This site on a phosphohydrolase from unclassified Candidatus Peregrinibacteria poses a problem of mixed chemistry. Its prolines and aromatic rings lie among charged side chains, so a binder must cover nonpolar surface while leaving nearby charges with a partner or with water. The starting design is a 64-residue minibinder with two helices. All structures and outcomes here are computed, not measured.

Target sequence: MDVLIDALQQVVRLKELRRRGWVREQFDHPESVADHLSGSVLLGCILGSQLGVDVGRLVQILAVHDLAESDPEVGDIIPADNVLPEEKERREREAMRKLCKKFPKGDVIVGLWEEFEAGETPEAKAARQLERLDLALQTLEYEQKYQKDLSEFFDFVEKEMHDDLVRDIFFALKKRRPQM

Starting binder, which serves as the first lead: QNYYYSEDYSEEYVKEYIKALKRLMKRRRKEAKKNGNPGEHSGYSFEEWYLLRYLKKLLEEKQQ

Backbone model:
């Protein structure tokens, strides 16, 4: 019981962990990792039936795809720590195994995370499309709120979009950008 | 704590980190292409892409 509670408390840290991609842009309240997960899961619920995938599996993959960030050995890493990207990748896998050992059926959760990382299944591919669409939605929100040109972020997402429906939504979304 | 994007990094460290990010991206793109993922940025998370963008700008500033 105590081991499980400690693990659940670690997961809750995602609610306080700022999504690093936004921090330098000096927004007042940059979204947390948990905010991004929630947005991505909602997109899975709303759009998943239209993507030709198992919606239940899609939503589970989305829910856990950034779970490794909950481990301080991963989520607290800053560039000054001399942790190069390949070592960070190794720590993410170890963090997932260490955390999920504490869960009932933790191997299933590790498998969902690994499925997302591999990008081989239709569900993993759809998950990547939707978590990128969540980023585009957040980018539009920030452009509108702060009147700041975030074209580079839209360009980043556009280069990831390949599902016909997700692309259609993305380009419709871009038409709502403020004119500056 | 806003020190995540420190400007204190040496030019040599910034170059090393950029090289390592690009190496990781190349490996991940190769695997992604093999698995039928056509996205040009498949090798990066949003956070890694943003960090690479930041470090490139920082390197340019240090070389002026």
């Amino acid at each position: 019981m105590d081991v499980l509670i400690d693990a659940l408390q670690q997961v809750v840290r995602l609610k306080e962990l700022r999504r690093r991609g936004w921090v330098r842009e000096q927004f007042d309240h940059p979204e947390s990792v948990a905010d991004h997960l929630s947005g991505s899961v909602l997109l899975g619920c709303i759009l998943g039936s239209q993507l030709g995938v198992d919606v239940g599996r899609l939503v589970q993959i989305l829910a856990v795809h950034d779970l490794a960030e909950s481990d301080p050995e991963v989520g607290d890493i800053i560039p000054a720590d001399n942790v190069l990207p390949e070592e960070k990748e190794r720590r993410e896998r170890e963090a997932m195994r260490k955390l999920c050992k504490k869960f009932p059926k933790g191997d299933v959760i590790v498998g969902l995370w690994e499925e997302f990382e591999a990008g081989e299944t239709p569900e993993a591919k759809a998950a990547r499309q939707l978590e990128r669409l969540d980023l585009a939605l957040q980018t539009l929100e920030y452009e509108q709120k702060y009147q700041k040109d975030l074209s580079e972020f839209f360009d980043f997402v556009e280069k990831e979009m390949h599902d016909d429906l997700v692309r259609d939504i993305f380009f419709a979304l871009k038409k709502r950008r403020p004119q500056m | 704590q806003n020190y995540y994007y420190s400007e204190d990094y040496s030019e040599e460290y910034v170059k090393e980190y950029i090289k390592a990010l690009k190496r990781l991206m190349k490996r991940r793109r190769k695997e992604a292409k093999k698995n039928g993922n056509p996205g040009e940025h498949s090798g990066y998370s949003f956070e890694e892409w943003y960090l690479l963008r930041y470090l490139k700008k920082l390197l340019e500033e240090k070389q002026q």

## Variant 1

Q: What does Glu40→Asp do in the loop between the binder's helices?

A: Predicted binding is unchanged. Glu40 rests against target Lys159, and their backbones share a hydrogen bond. The shorter Asp keeps the charge but only grazes target Lys159 and Glu160, suggesting that the original contact is dispensable. The starting design remains the current lead.

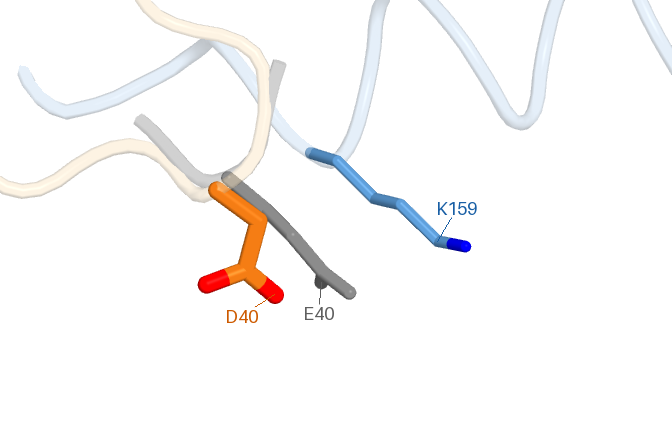
Glu40→Asp beside target Lys159, with the old side chain in gray, the new one in orange and target residues in blue. Only one of the repeated predictions is pictured each time, with dashes for its possible hydrogen bonds; a bond that most other predictions lack is treated as absent in the text.

## Variant 2

Q: What if Pro38→Ala accompanies Glu40→Asp in that loop?

A: The pair ranks level with the current lead and is not kept. Pro38 lies against target His162, whereas Ala has no lasting contact. Asp40 now meets His162 instead, which may compensate.

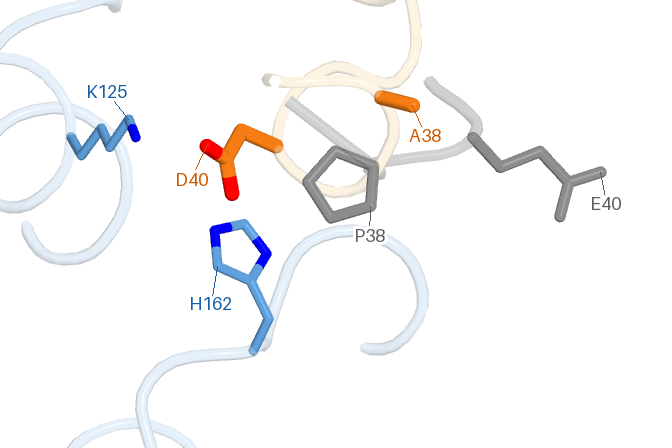
Pro38→Ala and Glu40→Asp near target Lys125 and His162, with the old binder laid onto the new pose.

## Variant 3

Q: How does Ala20→Asp fare in the binder's first helix?

A: Computed binding holds steady, so Ala20 stays. Both side chains sit against target Pro85, and the added carboxylate finds no charged partner.

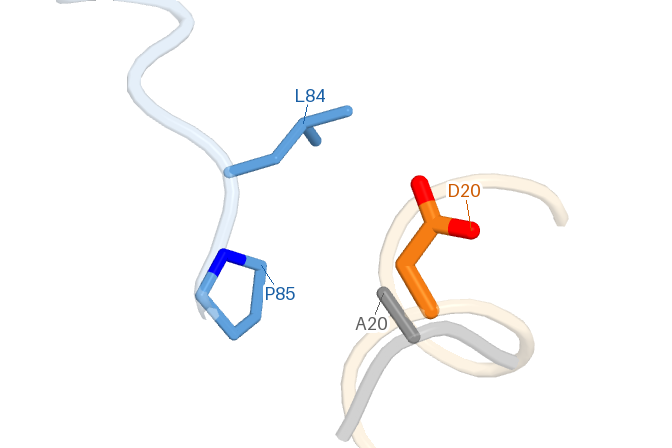
Ala20→Asp beside target Leu84 and Pro85.

## Variant 4

Q: What follows from Arg23→Tyr in the first helix and Arg53→Leu in the second?

A: The rank is about the same, and neither is adopted. Arg23 forms a salt bridge with target Glu86, as Arg53 does with target Glu25 and Glu152. Their uncharged replacements scarcely reach the target. Salt bridges that compete with water often add little, which may explain this tolerance.

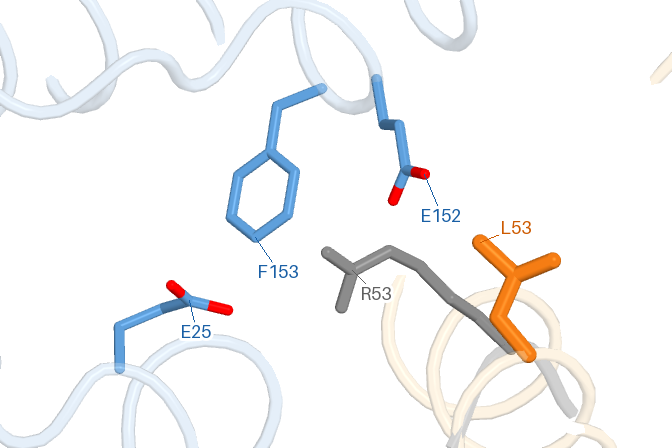
Arg53→Leu near target Glu25, Glu152 and Phe153.

## Variant 5

Q: Does His41→Ser in the connecting loop make a difference?

A: Predicted binding stays where it is, and His41 remains. Its ring lies against target Phe156 and Lys159, while the small Ser hydrogen-bonds to target Glu160. The exchange of packing for a polar contact appears roughly even.

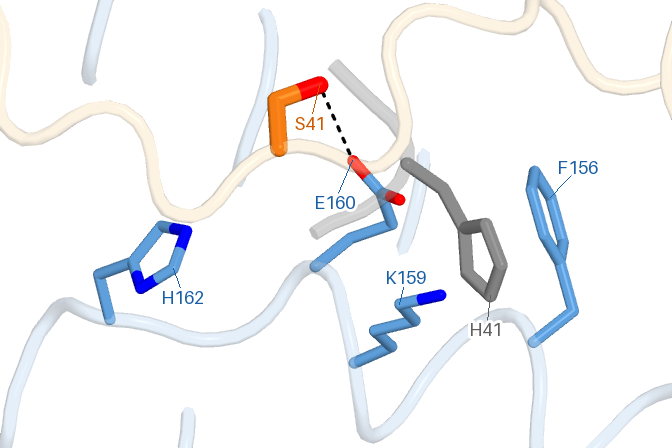
His41→Ser among target Phe156, Lys159, Glu160 and His162.

## Variant 6

Q: What about Leu21→Phe in the first helix with Lys57→Ser in the second?

A: The variant ranks alongside the current lead and is set aside. Phe covers target Pro85 as Leu does, with no evident benefit from the ring. Lys57 only brushes target Glu152, so little seems lost when Ser makes no stable contact.

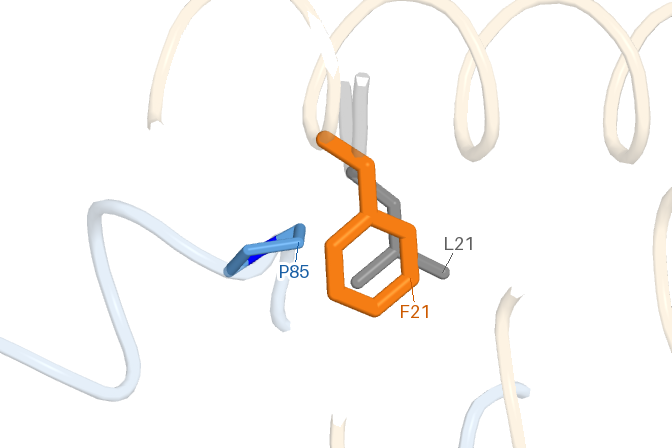
Leu21→Phe beside target Pro85.

## Variant 7

Q: How does the first helix respond to Leu24→Asn?

A: Computed binding is unchanged, and Leu24 stays. Asn still touches target Pro85 and adds a hydrogen bond to target Glu89. Binder Tyr17 and Ala20 lose contact with Pro85, however, possibly cancelling the gain.

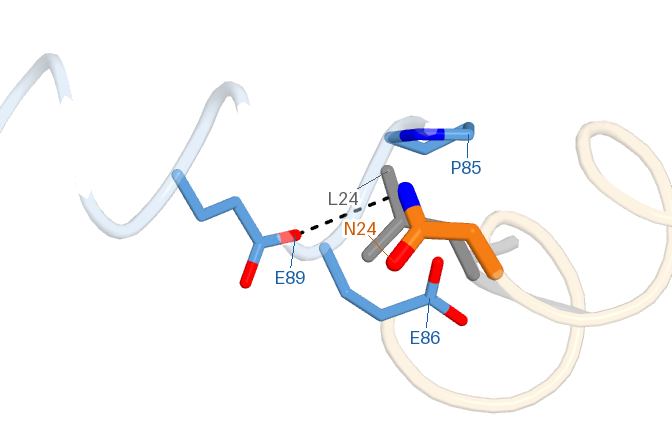
Leu24→Asn near target Pro85, Glu86 and Glu89.

## Variant 8

Q: What happens when Tyr13→Phe removes a hydroxyl from the first helix?

A: Predicted binding is improved, and this variant becomes the current lead. Tyr13 touches target Pro79 and Asn82 and hydrogen-bonds to the Pro79 backbone. Phe keeps only the packing against Pro79. Aromatic rings suit proline's nonpolar ring, and the hydroxyl may cost more to draw out of water than its bond repays.

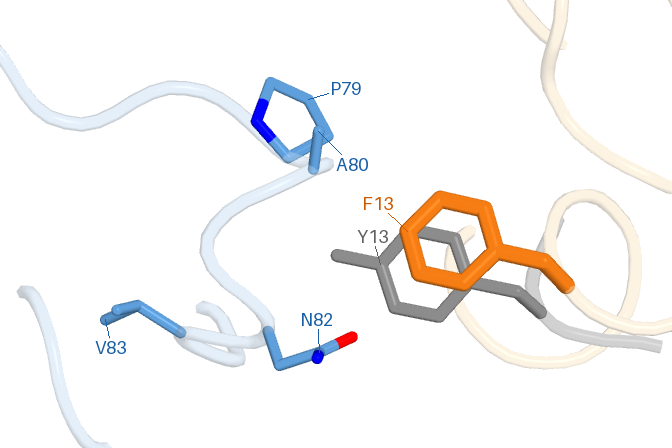
Tyr13→Phe near target Pro79, Ala80, Asn82 and Val83.

## Variant 9

Q: How do Asn35→Leu, ending the first helix, and Tyr50→Phe, in the second, fare together?

A: Computed binding goes down sharply, and both are discarded. Leu35 loses the hydrogen bond that Asn makes to the backbone of target Ala118. Phe50 still meets target Gly21, Arg24 and Phe153, but lacks the hydroxyl that bonds to target Glu25. Either polar loss could matter, and this pair cannot separate them.

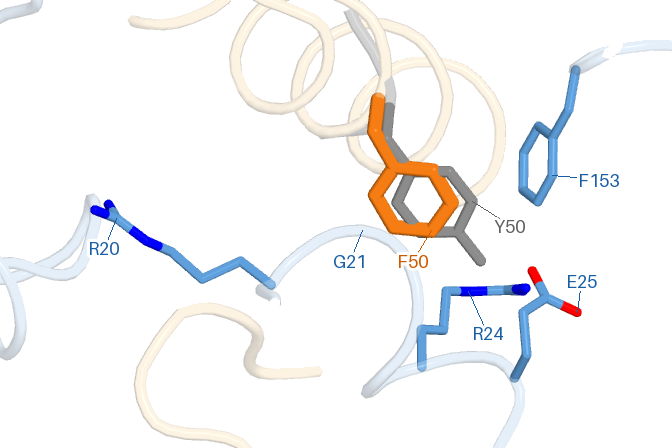
Tyr50→Phe among target Arg20, Gly21, Arg24, Glu25 and Phe153.

## Variant 10

Q: What does reversing a loop charge with Glu40→Arg do?

A: The variant ranks lower, so Glu40 stays. Arg preserves both the packing and the backbone hydrogen bond with target Lys159, so these contacts do not explain the drop. Repulsion from that lysine is plausible and fits the earlier tolerance of Asp.

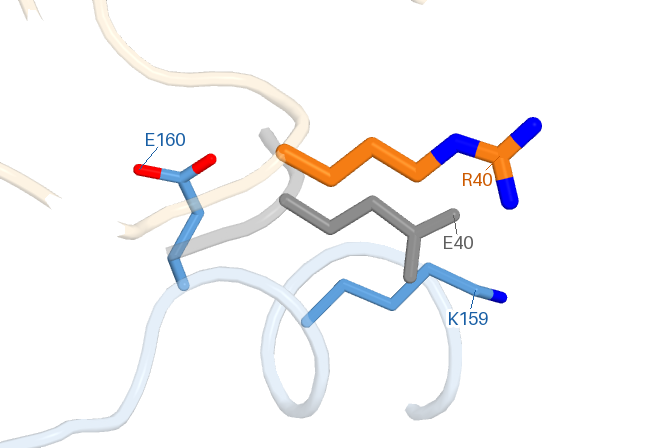
Glu40→Arg beside target Lys159 and Glu160.

## Variant 11

Q: What is the effect of Tyr54→Met in the second helix?

A: Predicted binding is much the same, and the current lead stands. Flexible Met lies against target Arg24 as Tyr does, suggesting that this contact does not need an aromatic ring.

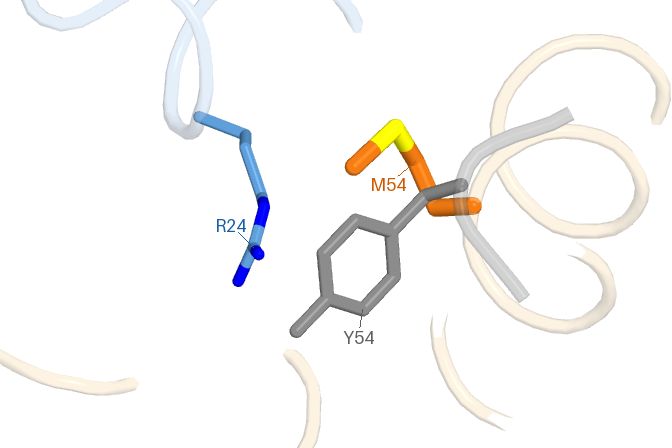
Tyr54→Met beside target Arg24.

## Variant 12

Q: What comes of Tyr17→Ile in the first helix plus Asn37→Thr in the connecting loop?

A: The pair ranks far lower and is dropped. In the current lead, Tyr17 covers target Pro79, Leu84 and Pro85 and hydrogen-bonds to the backbone of target Val83. Asn37 bonds to the backbone of target Gly119 and touches target Lys125. The variant cannot be placed reliably on the target, so its contacts are unknown. The shorter reach of either branched replacement might be responsible.

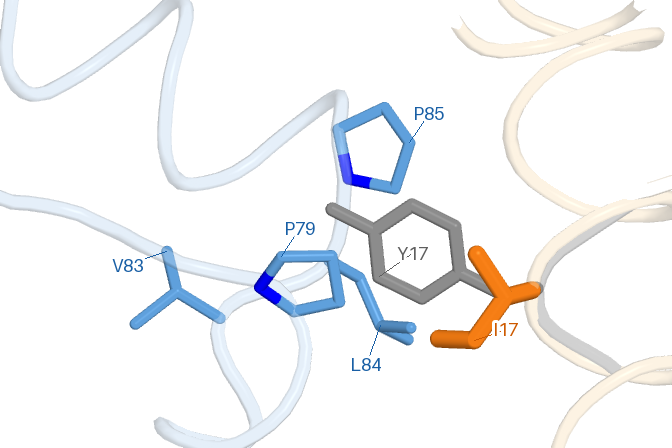
Tyr17→Ile near target Pro79, Val83, Leu84 and Pro85, with the variant laid onto the earlier design's pose.

## Variant 13

Q: How does Gly36→Gln in the loop combine with Tyr50→Leu in the second helix?

A: Predicted binding is greatly reduced, and neither is kept. Leu50 retains contact with target Gly21 and Phe153 but loses target Arg24 and the hydrogen bond to Glu25. Gln36, like Gly, only skims target Lys125, although replacing a flexible glycine could strain the loop. A nonpolar residue at position 50 is again a suspect, without being isolated.

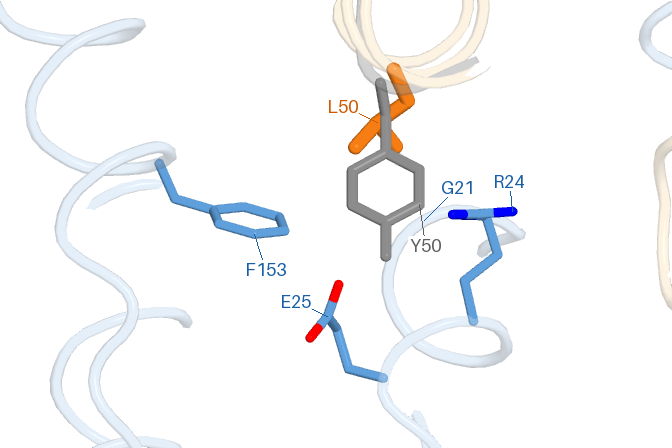
Tyr50→Leu among target Gly21, Arg24, Glu25 and Phe153.

## Variant 14

Q: Does Arg28→Lys in the first helix change anything?

A: Computed binding goes up, and Lys28 joins Phe13 in the current lead. Both Arg and Lys form a salt bridge with target Glu89, so that contact does not explain the gain. Shifts elsewhere may contribute, as binder Tyr5 reaches target Val23 and binder Glu7 pairs with target Arg24, though other contacts are lost.

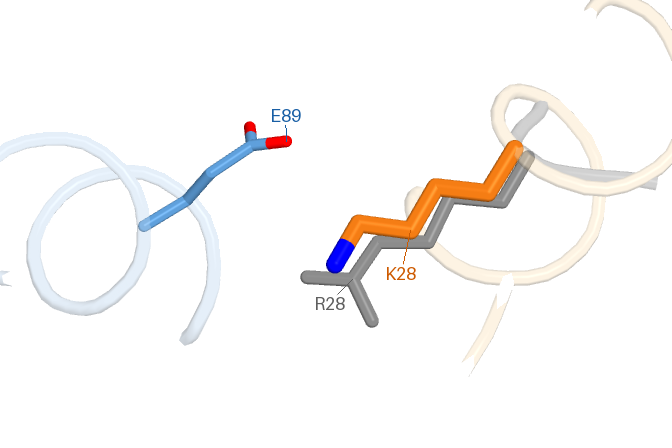
Arg28→Lys beside target Glu89.

## Variant 15

Q: What about Glu7→Asp in the binder's opening loop with Tyr50→Ser in the second helix?

A: The variant ranks higher, and both mutations enter the current lead. Asp7 gives up the salt bridge of Glu7 with target Arg24. Ser50 sheds the ring's packing and its bond to target Glu25, and hydrogen-bonds to Arg24 instead. Tyr and Ser both offer a hydroxyl that Phe and Leu lack, so polarity may matter more than bulk here. Neither mutation is tested alone, so the credit cannot be assigned.

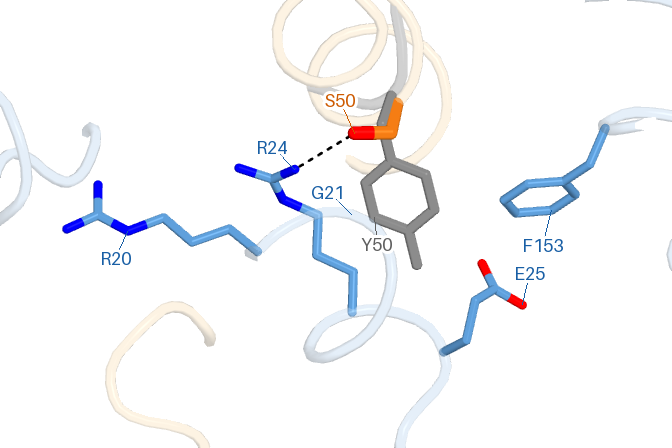
Tyr50→Ser among target Arg20, Gly21, Arg24, Glu25 and Phe153.

## Variant 16

Q: What does the charge reversal Glu47→Arg do in the second helix?

A: Predicted binding is reduced, and Glu47 is retained. In the current lead it forms a salt bridge with target Arg24. Arg47 instead pairs with target Glu69 and Glu92 and lies against target Arg20. The new bridges apparently fail to repay the loss of the old one and the approach to another positive charge.

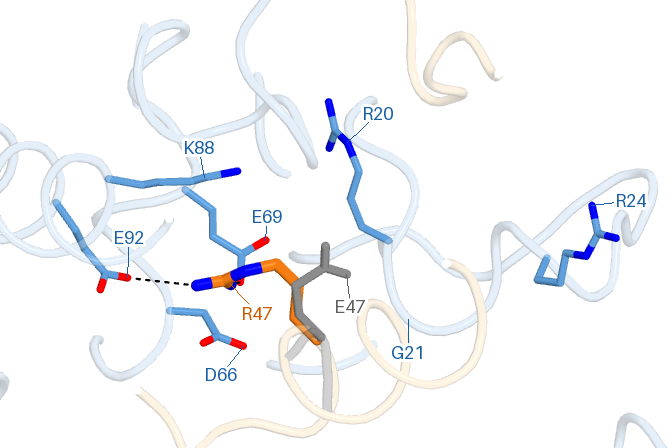
Glu47→Arg among target residues including Arg20, Arg24, Glu69 and Glu92.

## What the target asks of a binder

The best design carries Glu7→Asp, Tyr13→Phe, Arg28→Lys and Tyr50→Ser. It ranks far higher than the start, and its interface is predicted with confidence.

Final binder: QNYYYSDDYSEEFVKEYIKALKRLMKRKRKEAKKNGNPGEHSGYSFEEWSLLRYLKKLLEEKQQ

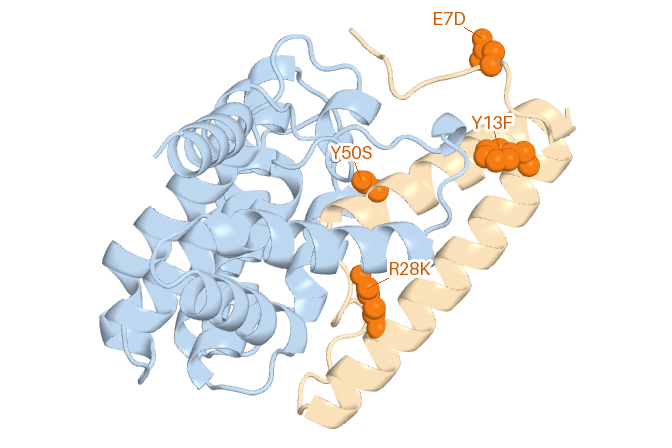
The final complex, with the target in pale blue, the binder in pale orange and side chains that differ from the start as orange spheres.

The predictions favor nonpolar cover over two patches. Binder Tyr9, Phe13, Tyr17, Leu21 and Leu24 lie along the target stretch from Pro79 to Pro85, with Phe preferred to Tyr at position 13. Binder Phe46 and Trp49 cover target Phe153 and Phe156, although no variant tests them.

Around these patches, the favored design places polar groups. Binder Glu47 and Ser50 engage target Arg24, binder Arg27 and Lys28 face target Glu89, and binder Asn35 and Asn37 hydrogen-bond to the target backbone. Binder positions 20, 21, 23, 24, 38, 41, 53, 54 and 57 tolerate the replacements tried.

The predictions disfavor Arg at binder positions 40 and 47, where acidic side chains do better. Less certainly, because the evidence comes from paired mutations, they favor keeping Tyr17 and the Asn35–Gly36–Asn37 turn, and avoiding a purely nonpolar side chain at position 50.